Client: The target is elongation factor 1-beta from Candidatus Aenigmatarchaeota archaeon: MGDVAVSLKIMPESPDTDLEKIKEDISKKIEIKDSKIEPLAFGLKALKILIIIPDEGMKNIENEIRSIDGISEVEIESSTVV

The starting antibody Fv is: VH: EVQLVESGGGLVQPGGSLRLSCAASGFSLSDDDMHWVRQAPGKGLEWVAYINSDGSIISYADSVKGRFTISADTSKNTAYLQMNSLRAEDTAVYYCARSEADPSSAGSMDYWGQGTLVTVSS VL: DIQMTQSPSSLSASVGDRVTITCRASQSKSNFLAWYQQKPGKAPKLLIYSASYLYSGVPSRFSGSRSGTDFTLTISSLQPEDFATYYCQQVSDNTATFGQGTKVEIK

Predicted structure:
């Protein structure tokens, strides 16, 4: 029953999607420990965030994040017990 | 005014290698992204490879990973596709194409060359 | 990986008809989709980028739209020079994928 550090990669739905706005919307649901906007192939950008959650809460937080307007994909890149 | 000219196609045996060149004029490769797209005879388009303007991001289709290498030489304003371990299913017309680095047009290819034919046959 | 299903595979229409071509993405909600026209023996030409933006120099009878994972190319009044094969293309964070193509024949 420990906490888990989770790294998420979040893809925007549109070139017009404001990733800083998405970051703000996520921060209303959970504390973001670290974040960056990373360039990808084809000129795309992703929002990468680090969050800490209880292990049993991972499915719920992923679903809540996926429900935010402007997000096309959420990918868990890593999870580590802390 | 923007032009892309492919060269280096030809007949090669299975297991062989070819290097394709894509000479650009009317723009600088240091400003825009480059793709290779192929089309087998009578078939549709298949994206093959991508390199961004400074060469820091490169991506390949699964069908060519480990066999093909995309590169660019900005001093010659030329992109390349090194093709190794060629197979019969690699037979196609190979196009190079440009896309703008701007996220609003991400992945859309606004200028294309006329293509160079690669035939892989015994 | 994005899989693109393009329909129809071919169609035949008269000059002046409204023509609609659909491309369905398997799992992506993104607007990073382009439409291309290709005539026999020629390289493709870009028509529409980012689902709905008309590329410079493309006639205004071409338009693109999106509803969910369905993307549509529309030719509002088909012209004789629109005889061609049309492809959609979408990108993910590391790959690009073309649809299978739609051949438009003019009677």
């Amino acid at each position: 029953m420990g906490d888990v550090a989770v790294s998420l990669k979040i893809m925007p739905e549109s070139p017009d999607t404001d990733l800083e706005k998405i970051k703000e919307d996520i921060s209303k649901k959970i504390e973001i420990k670290d974040s960056k906007i990373e360039p990808l192939a084809f000129g795309l950008k992703a929002l990468k965030i680090l969050i800490i959650i209880p292990d049993e809460g991972m499915k719920n937080i992923e679903n809540e994040i996926r429900s935010i307007d402007g997000i096309s994909e959420v990918e868990i890149e890593s999870s580590t017990v802390v | 005014e923007v032009q892309l000219v492919e060269s280096g196609g030809g007949l090669v045996q299975p297991g062989g290698s070819l290097r394709l060149s894509c000479a650009a004029s009317g723009f600088s490769l240091s400003d825009d992204d480059m793709h290779w797209v192929r089309q087998a005879p009578g078939k549709g388009l298949e994206w093959v490879a991508y390199i961004n303007s400074d060469g820091s991001i490169i991506s390949y289709a699964d069908s060519v990973k480990g066999r093909f290498t995309i590169s660019a030489d900005t001093s010659k304003n030329t992109a390349y596709l090194q093709m190794n371990s060629l197979r019969a299913e690699d037979t196609a017309v190979y196009y190079c194409a440009r896309s703008e680095a701007d996220p609003s047009s991400a992945g859309s290819m606004d200028y294309w060359g006329q293509g160079t034919l690669v035939t892989v046959s015994s | 990986d994005i899989q693109m299903t393009q329909s129809p595979s071919s169609l035949s229409a008269s000059v002046g008809d409204r023509v609609t071509i659909t491309c369905r993405a398997s799992q992506s909600k993104s607007n990073f989709l382009a439409w291309y026209q290709q005539k026999p023996g020629k390289a493709p030409k870009l028509l529409i980028y980012s689902a709905s933006y008309l590329y410079s120099g493309v006639p205004s009878r071409f338009s693109g739209s999106r509803s969910g994972t369905d993307f549509t190319l529309t030719i509002s009044s088909l012209q004789p020079e629109d005889f061609a094969t049309y492809y959609c293309q979408q990108v993910s964070d590391n790959t690009a994928t073309f649809g299978q193509g739609t051949k438009v024949e003019i009677k």

Consultant: Structures and outcomes alike are computed predictions, with no lab measurement behind them.

Client: Numbering sequentially along each chain, take heavy A101P with light D93L. True or false: they weaken binding.

Consultant: False; predicted binding barely shifts, so the starting design remains our template. Light Asp93 forms a salt bridge with target Lys9 but sits near the like-charged Glu75. Leucine instead lies against target Lys9, Met11, Leu40, Glu73 and Glu75, so added packing and relieved repulsion may offset the lost bridge. Heavy residue 101 only grazes target Gly43 either way.

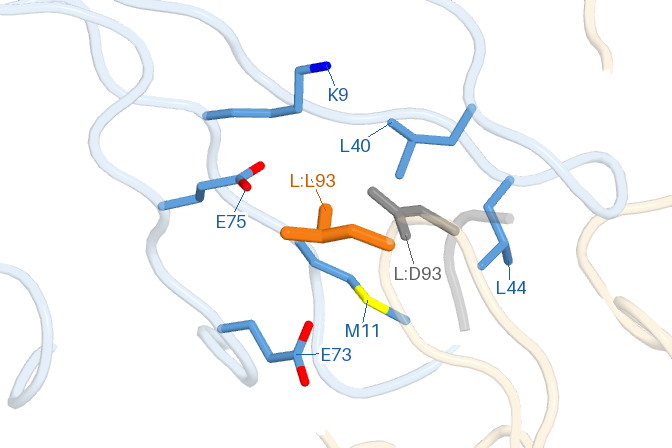
Light D93L beside target Lys9, Met11, Leu40 and Glu75, with the old side chain gray, the new one orange and target residues blue. Here and below, any dashes link polar atoms that lie close in one sampled model; a bond that most other predictions lack is treated as absent in the text.

Client: What consequence do heavy D33S and I57P have?

Consultant: Predicted binding becomes far weaker. In the template, heavy Ile57 in CDR-H2 rests on target Leu40 and Ala41, while heavy Asp33 brushes target Phe42 and Gly43. The candidate cannot be placed reliably, so its contacts are unknown. Proline might remove useful packing or distort the backbone.

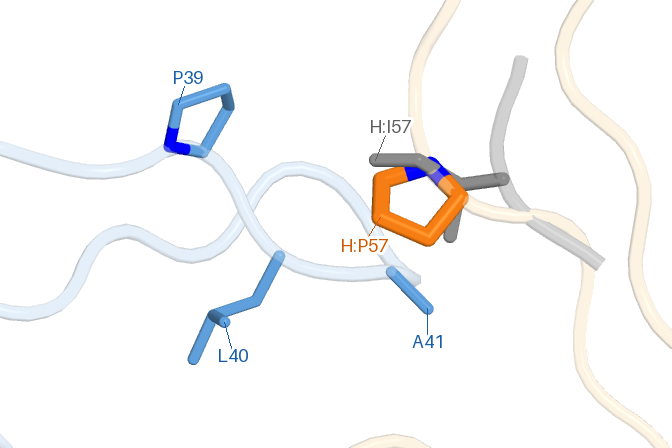
Heavy I57P with target Pro39, Leu40 and Ala41.

Client: Can heavy Y50F with light F32L, D93S and A96E out-bind the template?

Consultant: No, it is predicted to fall far short, with no dependable binding geometry. It removes the heavy Tyr50 hydroxyl, which likely supplies the hydrogen bond to target Phe42's backbone, and the light Phe32 ring covering target Glu13 through Pro15 and Leu44. It also gives up the light Asp93 charge and puts an acid where light Ala96 meets target Phe42. Any of these could contribute.

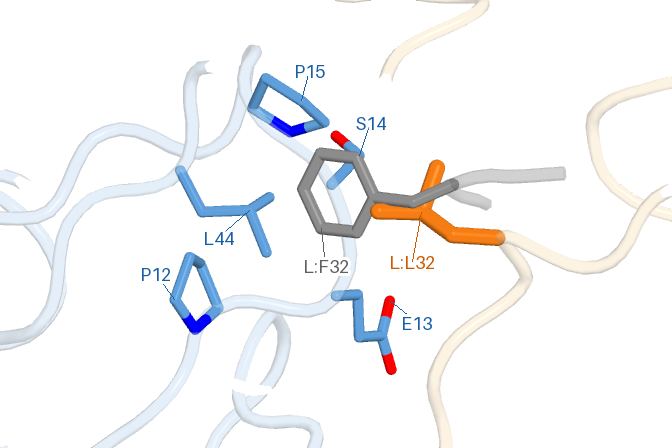
Light F32L with target Pro12 through Pro15 and Leu44.

Client: Relative to the template, is light S30G with N94S tighter or looser?

Consultant: Tighter, by prediction, and it becomes the template. Light Ser30 in CDR-L1 leans on target Glu13, whereas glycine only skims Glu13 and Ser72. Next door, light Lys29 gains a salt bridge with target Glu73, perhaps because glycine lets the loop adjust. Light residue 94 stays marginal to target Ala41 and Phe42, though neither mutation is tested alone.

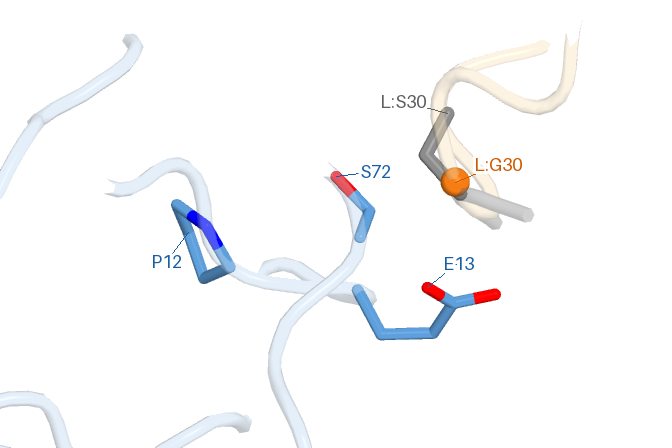
Light S30G with target Pro12, Glu13 and Ser72.

Client: Label heavy D33S and Y50F with light D93T and S94A: gain, loss or neutral?

Consultant: A predicted loss. Heavy Phe50 still sits against target Ala41 and Phe42 but lacks the backbone hydrogen bond. Light Thr93 keeps contact with target Met11 and Leu40 but loses the Lys9 bridge. The other mutations are peripheral, and light Val91 picks up target Leu44. Since losing that bridge is tolerated with leucine, the missing hydroxyl is a plausible suspect.

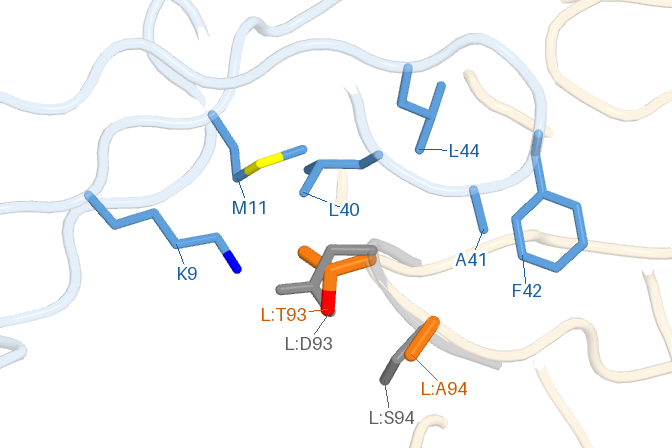
Light D93T and S94A with target Lys9, Met11 and Leu40 through Phe42.

Client: True or false: heavy Y50L with light G30S, F32V and S94Y makes a weaker binder.

Consultant: True, far weaker in the prediction, with no trustworthy arrangement to inspect. Aliphatic side chains replace the rings that meet target Phe42 and the Pro12 to Pro15 stretch, and probably cover them less well. The candidate also undoes light Gly30 and adds bulk at light position 94.

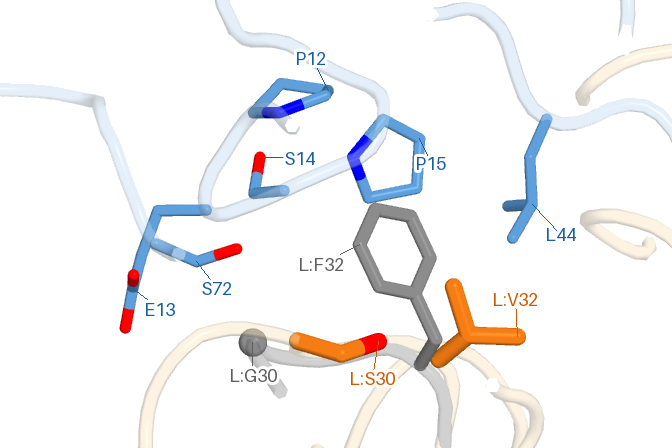
Light F32V and G30S, laid onto the template's pose, with target Pro12 through Pro15, Leu44 and Ser72.

Client: What do heavy Y50R and S104G with light F32Y and S94N do to binding?

Consultant: Modelled binding weakens. Heavy Arg50 touches target Phe42 but loses the hydrogen bond and the Ala41 contact. Heavy His35 and Trp47 also let go of Phe42, suggesting a disrupted pocket, despite new contacts from heavy Asp33 and Asn52. Light Tyr32 adds a hydrogen bond to target Pro12's backbone, while the other two mutated positions hardly engage.

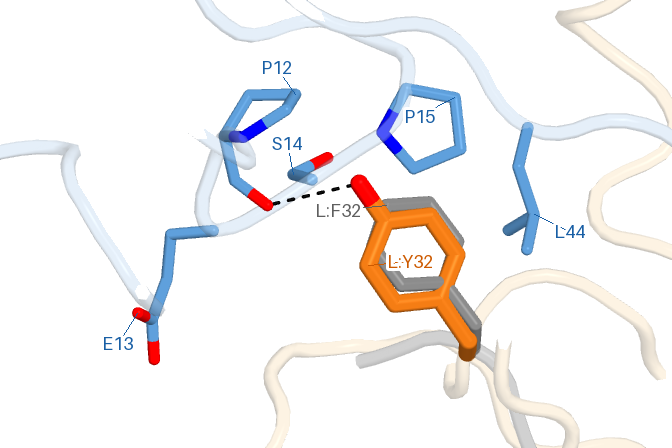
Light F32Y with target Pro12 through Pro15 and Leu44.

Client: Can heavy D33Y and I57W with light G30N and S92W beat the template?

Consultant: No, predicted binding falls far short, despite new contacts. Heavy Tyr33 bonds to target Phe42's backbone, light Trp92 reaches target Met11 and Glu73, and light Asn30 meets target Glu13. Heavy Trp57 covers the same residues as isoleucine. However, heavy Tyr50 and Gly107 lose their hydrogen bonds to target Phe42, and heavy Trp47 loses its packing there. The added bulk may displace a better fit.

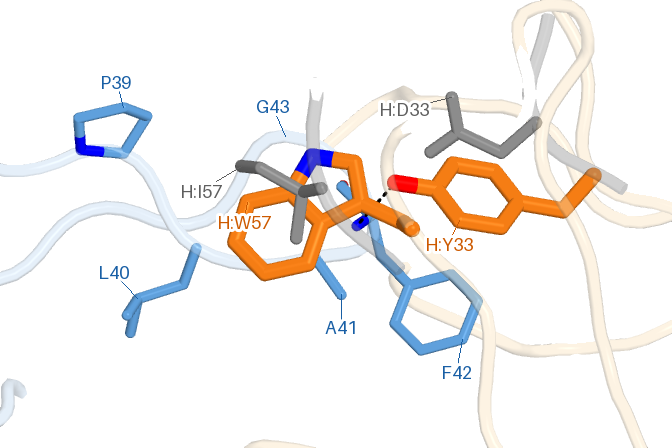
Heavy I57W and D33Y with target Pro39 through Gly43.

Client: Is heavy Y50A with light G30V, F32T and T95L tighter or looser than the template?

Consultant: Far looser, as computed, and its placement is too uncertain to read contacts from. Alanine removes the heavy Tyr50 ring and hydroxyl beside target Phe42, and threonine offers much less surface than light Phe32. Those losses may dominate, but the larger residues at the previously marginal light positions 30 and 95 could also matter.

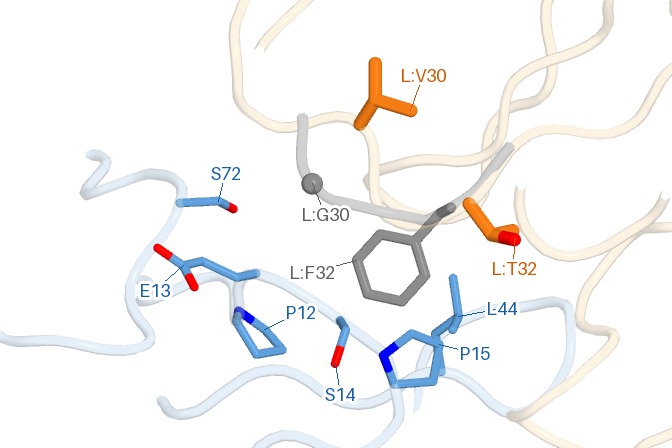
Light F32T and G30V with target Pro12 through Pro15, Leu44 and Ser72.

Client: Gain, loss or neutral for heavy D102Y with light F32Y?

Consultant: Neutral in predicted binding, so the template stands. Light Tyr32 preserves the ring's contacts with target Glu13 through Pro15 and Leu44 and bonds to Pro12's backbone, without evident benefit. Heavy residue 102 in CDR-H3 finds no lasting contact as either aspartate or tyrosine.

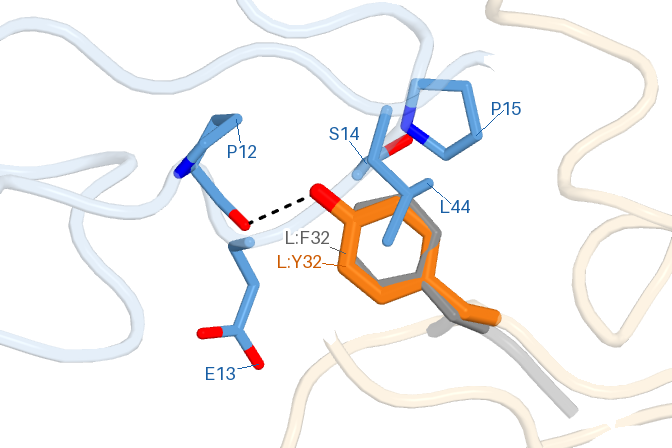
Light F32Y beside target Pro12 through Pro15 and Leu44.

Client: True or false: heavy D33E with light S50N weakens binding.

Consultant: False; computed binding hardly moves. Heavy Glu33, though longer than aspartate, only brushes target Phe42 and Gly43. Light Asn50 in CDR-L2 rests on target Pro15 just as serine does. Neither is carried forward.

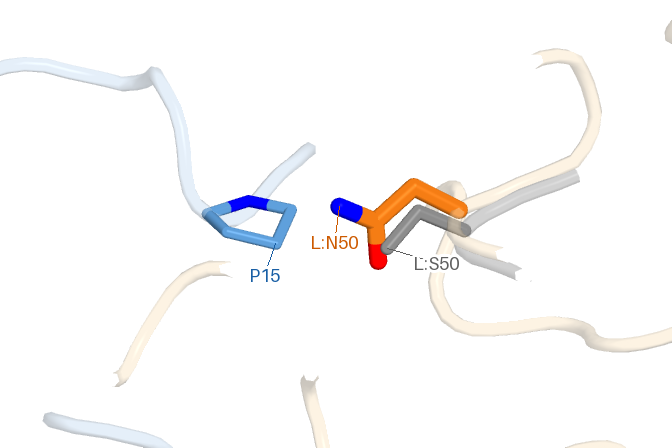
Light S50N with target Pro15.

Client: What consequence do light N31Q, F32Y, Y53S and S94G have?

Consultant: Essentially none for predicted binding, and the template stays. Light Gln31 keeps the bond to target Glu13, which runs between backbones and so can survive a side-chain swap. Light Tyr32 bonds to the backbone of target Pro12 and Ser14, and light Gly30 to target Ser72, while light Gly94 remains peripheral. Light Ser53 loses tyrosine's hydrogen bond to target Asp16, which seems either dispensable or compensated.

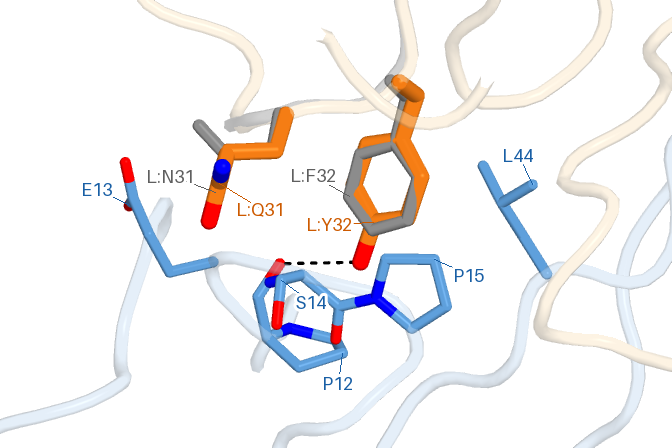
Light F32Y and N31Q with target Pro12 through Pro15 and Leu44.

Client: Can heavy D102Y and P103S with light F32Y and A96S out-bind the template?

Consultant: Yes, it is predicted to, and it becomes the template. Where aspartate makes no steady contact, heavy Tyr102 lies against target Pro39, Gly43 and Lys45 and bonds backbone to backbone with Gly43. Heavy Tyr50 and Ala106 also engage Gly43, and heavy Ser104 meets target Asp16. Light Tyr32 bonds to target Pro12, and light Ser96 retains contact with target Phe42.

D102Y and F32Y are neutral as a pair, so the difference involves P103S, A96S or both. Heavy Ser103 scarcely touches the target, but removing proline may free CDR-H3 to seat the tyrosine.

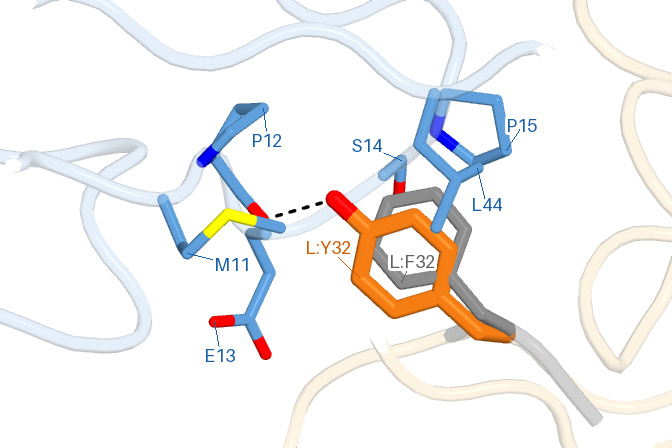
Light F32Y with target Met11 through Pro15 and Leu44.

Client: Against that template, is heavy Y50I with light Y32N tighter or looser?

Consultant: Looser, by prediction. Heavy Ile50 still touches target Phe42 but loses Ala41 and cannot supply the hydrogen bonds to Phe42 and Gly43. Light Asn32 keeps only target Pro15 from the broad patch that tyrosine covers. New contacts elsewhere, including heavy Asp33 bonding to target Gly43, apparently do not compensate.

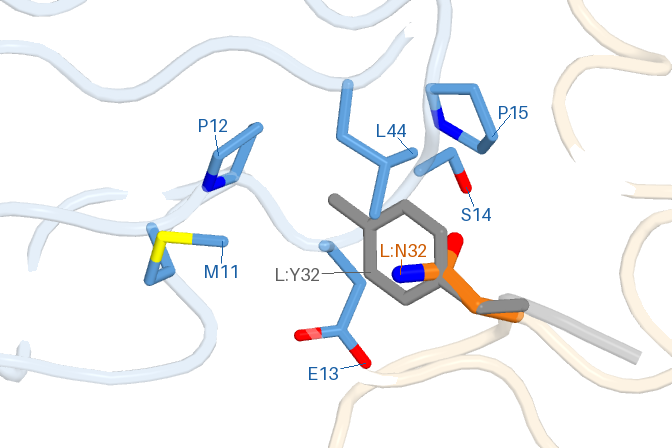
Light Y32N with target Met11 through Pro15 and Leu44.

Client: How would you label light Y32R with D93G: gain, loss or neutral?

Consultant: A large predicted loss. Light Arg32 reaches target Pro15 and Leu44 but abandons Pro12 through Ser14. Light Gly93 gains a backbone bond with target Ala41 while giving up the Lys9 bridge and the packing against Met11 and Leu40. Heavy Tyr102 also slips off target Pro39. Heavy Tyr50 is unchanged, so it evidently cannot sustain the interface alone.

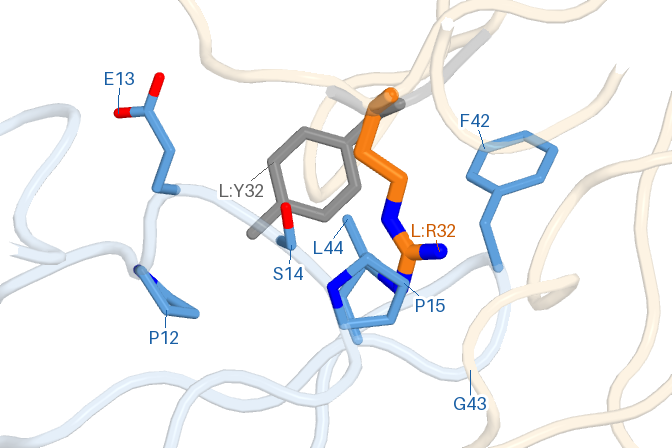
Light Y32R with target Pro12 through Pro15 and Phe42 through Leu44.

Client: True or false: heavy Y102D, S103P and S104K with light A51T make a weaker binder.

Consultant: True, expected binding weakens. Heavy Asp102 loses all of tyrosine's contacts, and heavy Tyr50 and Ala106 lose theirs with target Gly43. Heavy Pro103 meets target Lys45, heavy Lys104 trades target Asp16 for Pro15, and light Thr51 stays disengaged. With light Tyr32 and Ser96 still present, this supports a role for CDR-H3 in the earlier gain, without isolating one mutation.

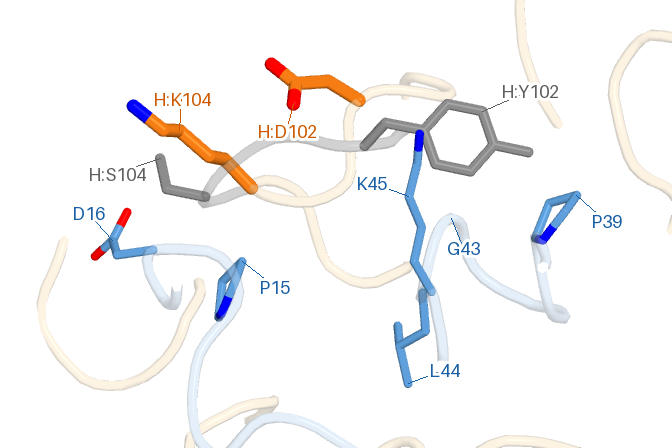
Heavy Y102D and S104K with target Pro15, Asp16, Pro39, Gly43 and Lys45.

Client: Which design comes out best overall?

Consultant: The one carrying heavy D102Y and P103S with light S30G, F32Y, N94S and A96S. It is predicted to bind far better than the start, with moderate confidence in its interface: VH: EVQLVESGGGLVQPGGSLRLSCAASGFSLSDDDMHWVRQAPGKGLEWVAYINSDGSIISYADSVKGRFTISADTSKNTAYLQMNSLRAEDTAVYYCARSEAYSSSAGSMDYWGQGTLVTVSS VL: DIQMTQSPSSLSASVGDRVTITCRASQSKGNYLAWYQQKPGKAPKLLIYSASYLYSGVPSRFSGSRSGTDFTLTISSLQPEDFATYYCQQVSDSTSTFGQGTKVEIK

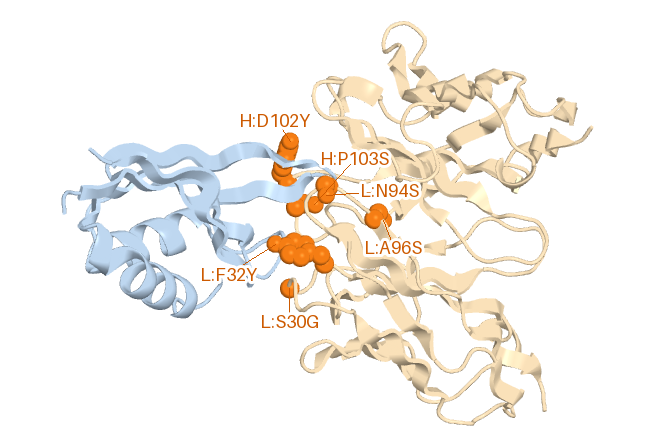
The final complex, with the target pale blue, the binder pale orange and side chains that differ from the start as orange spheres.

Client: What does this target want from a binder?

Consultant: The predictions favor enclosing target Phe42 with heavy His35, Trp47 and Tyr50, light Val91 and a small residue at light 96. They favor hydrogen bonds to the target's Phe42 and Gly43 backbone from heavy Tyr50 and the backbones of heavy Gly107 and Tyr102, the last seen with serine at heavy 103. Heavy Ile57 covers the adjoining strand.

Over target Pro12 through Pro15, they favor phenylalanine or tyrosine at light 32. Nearby, light Lys29, Arg66 and Asp93 pair with target Glu73, Glu13 and Lys9 respectively, although leucine appears tolerated at light 93.

They disfavor candidates that replace heavy Tyr50 or Ile57, remove the ring at light 32, or crowd in several large aromatics. These changes always come with others, so the evidence is stronger for the recurring patterns than for any single mutation.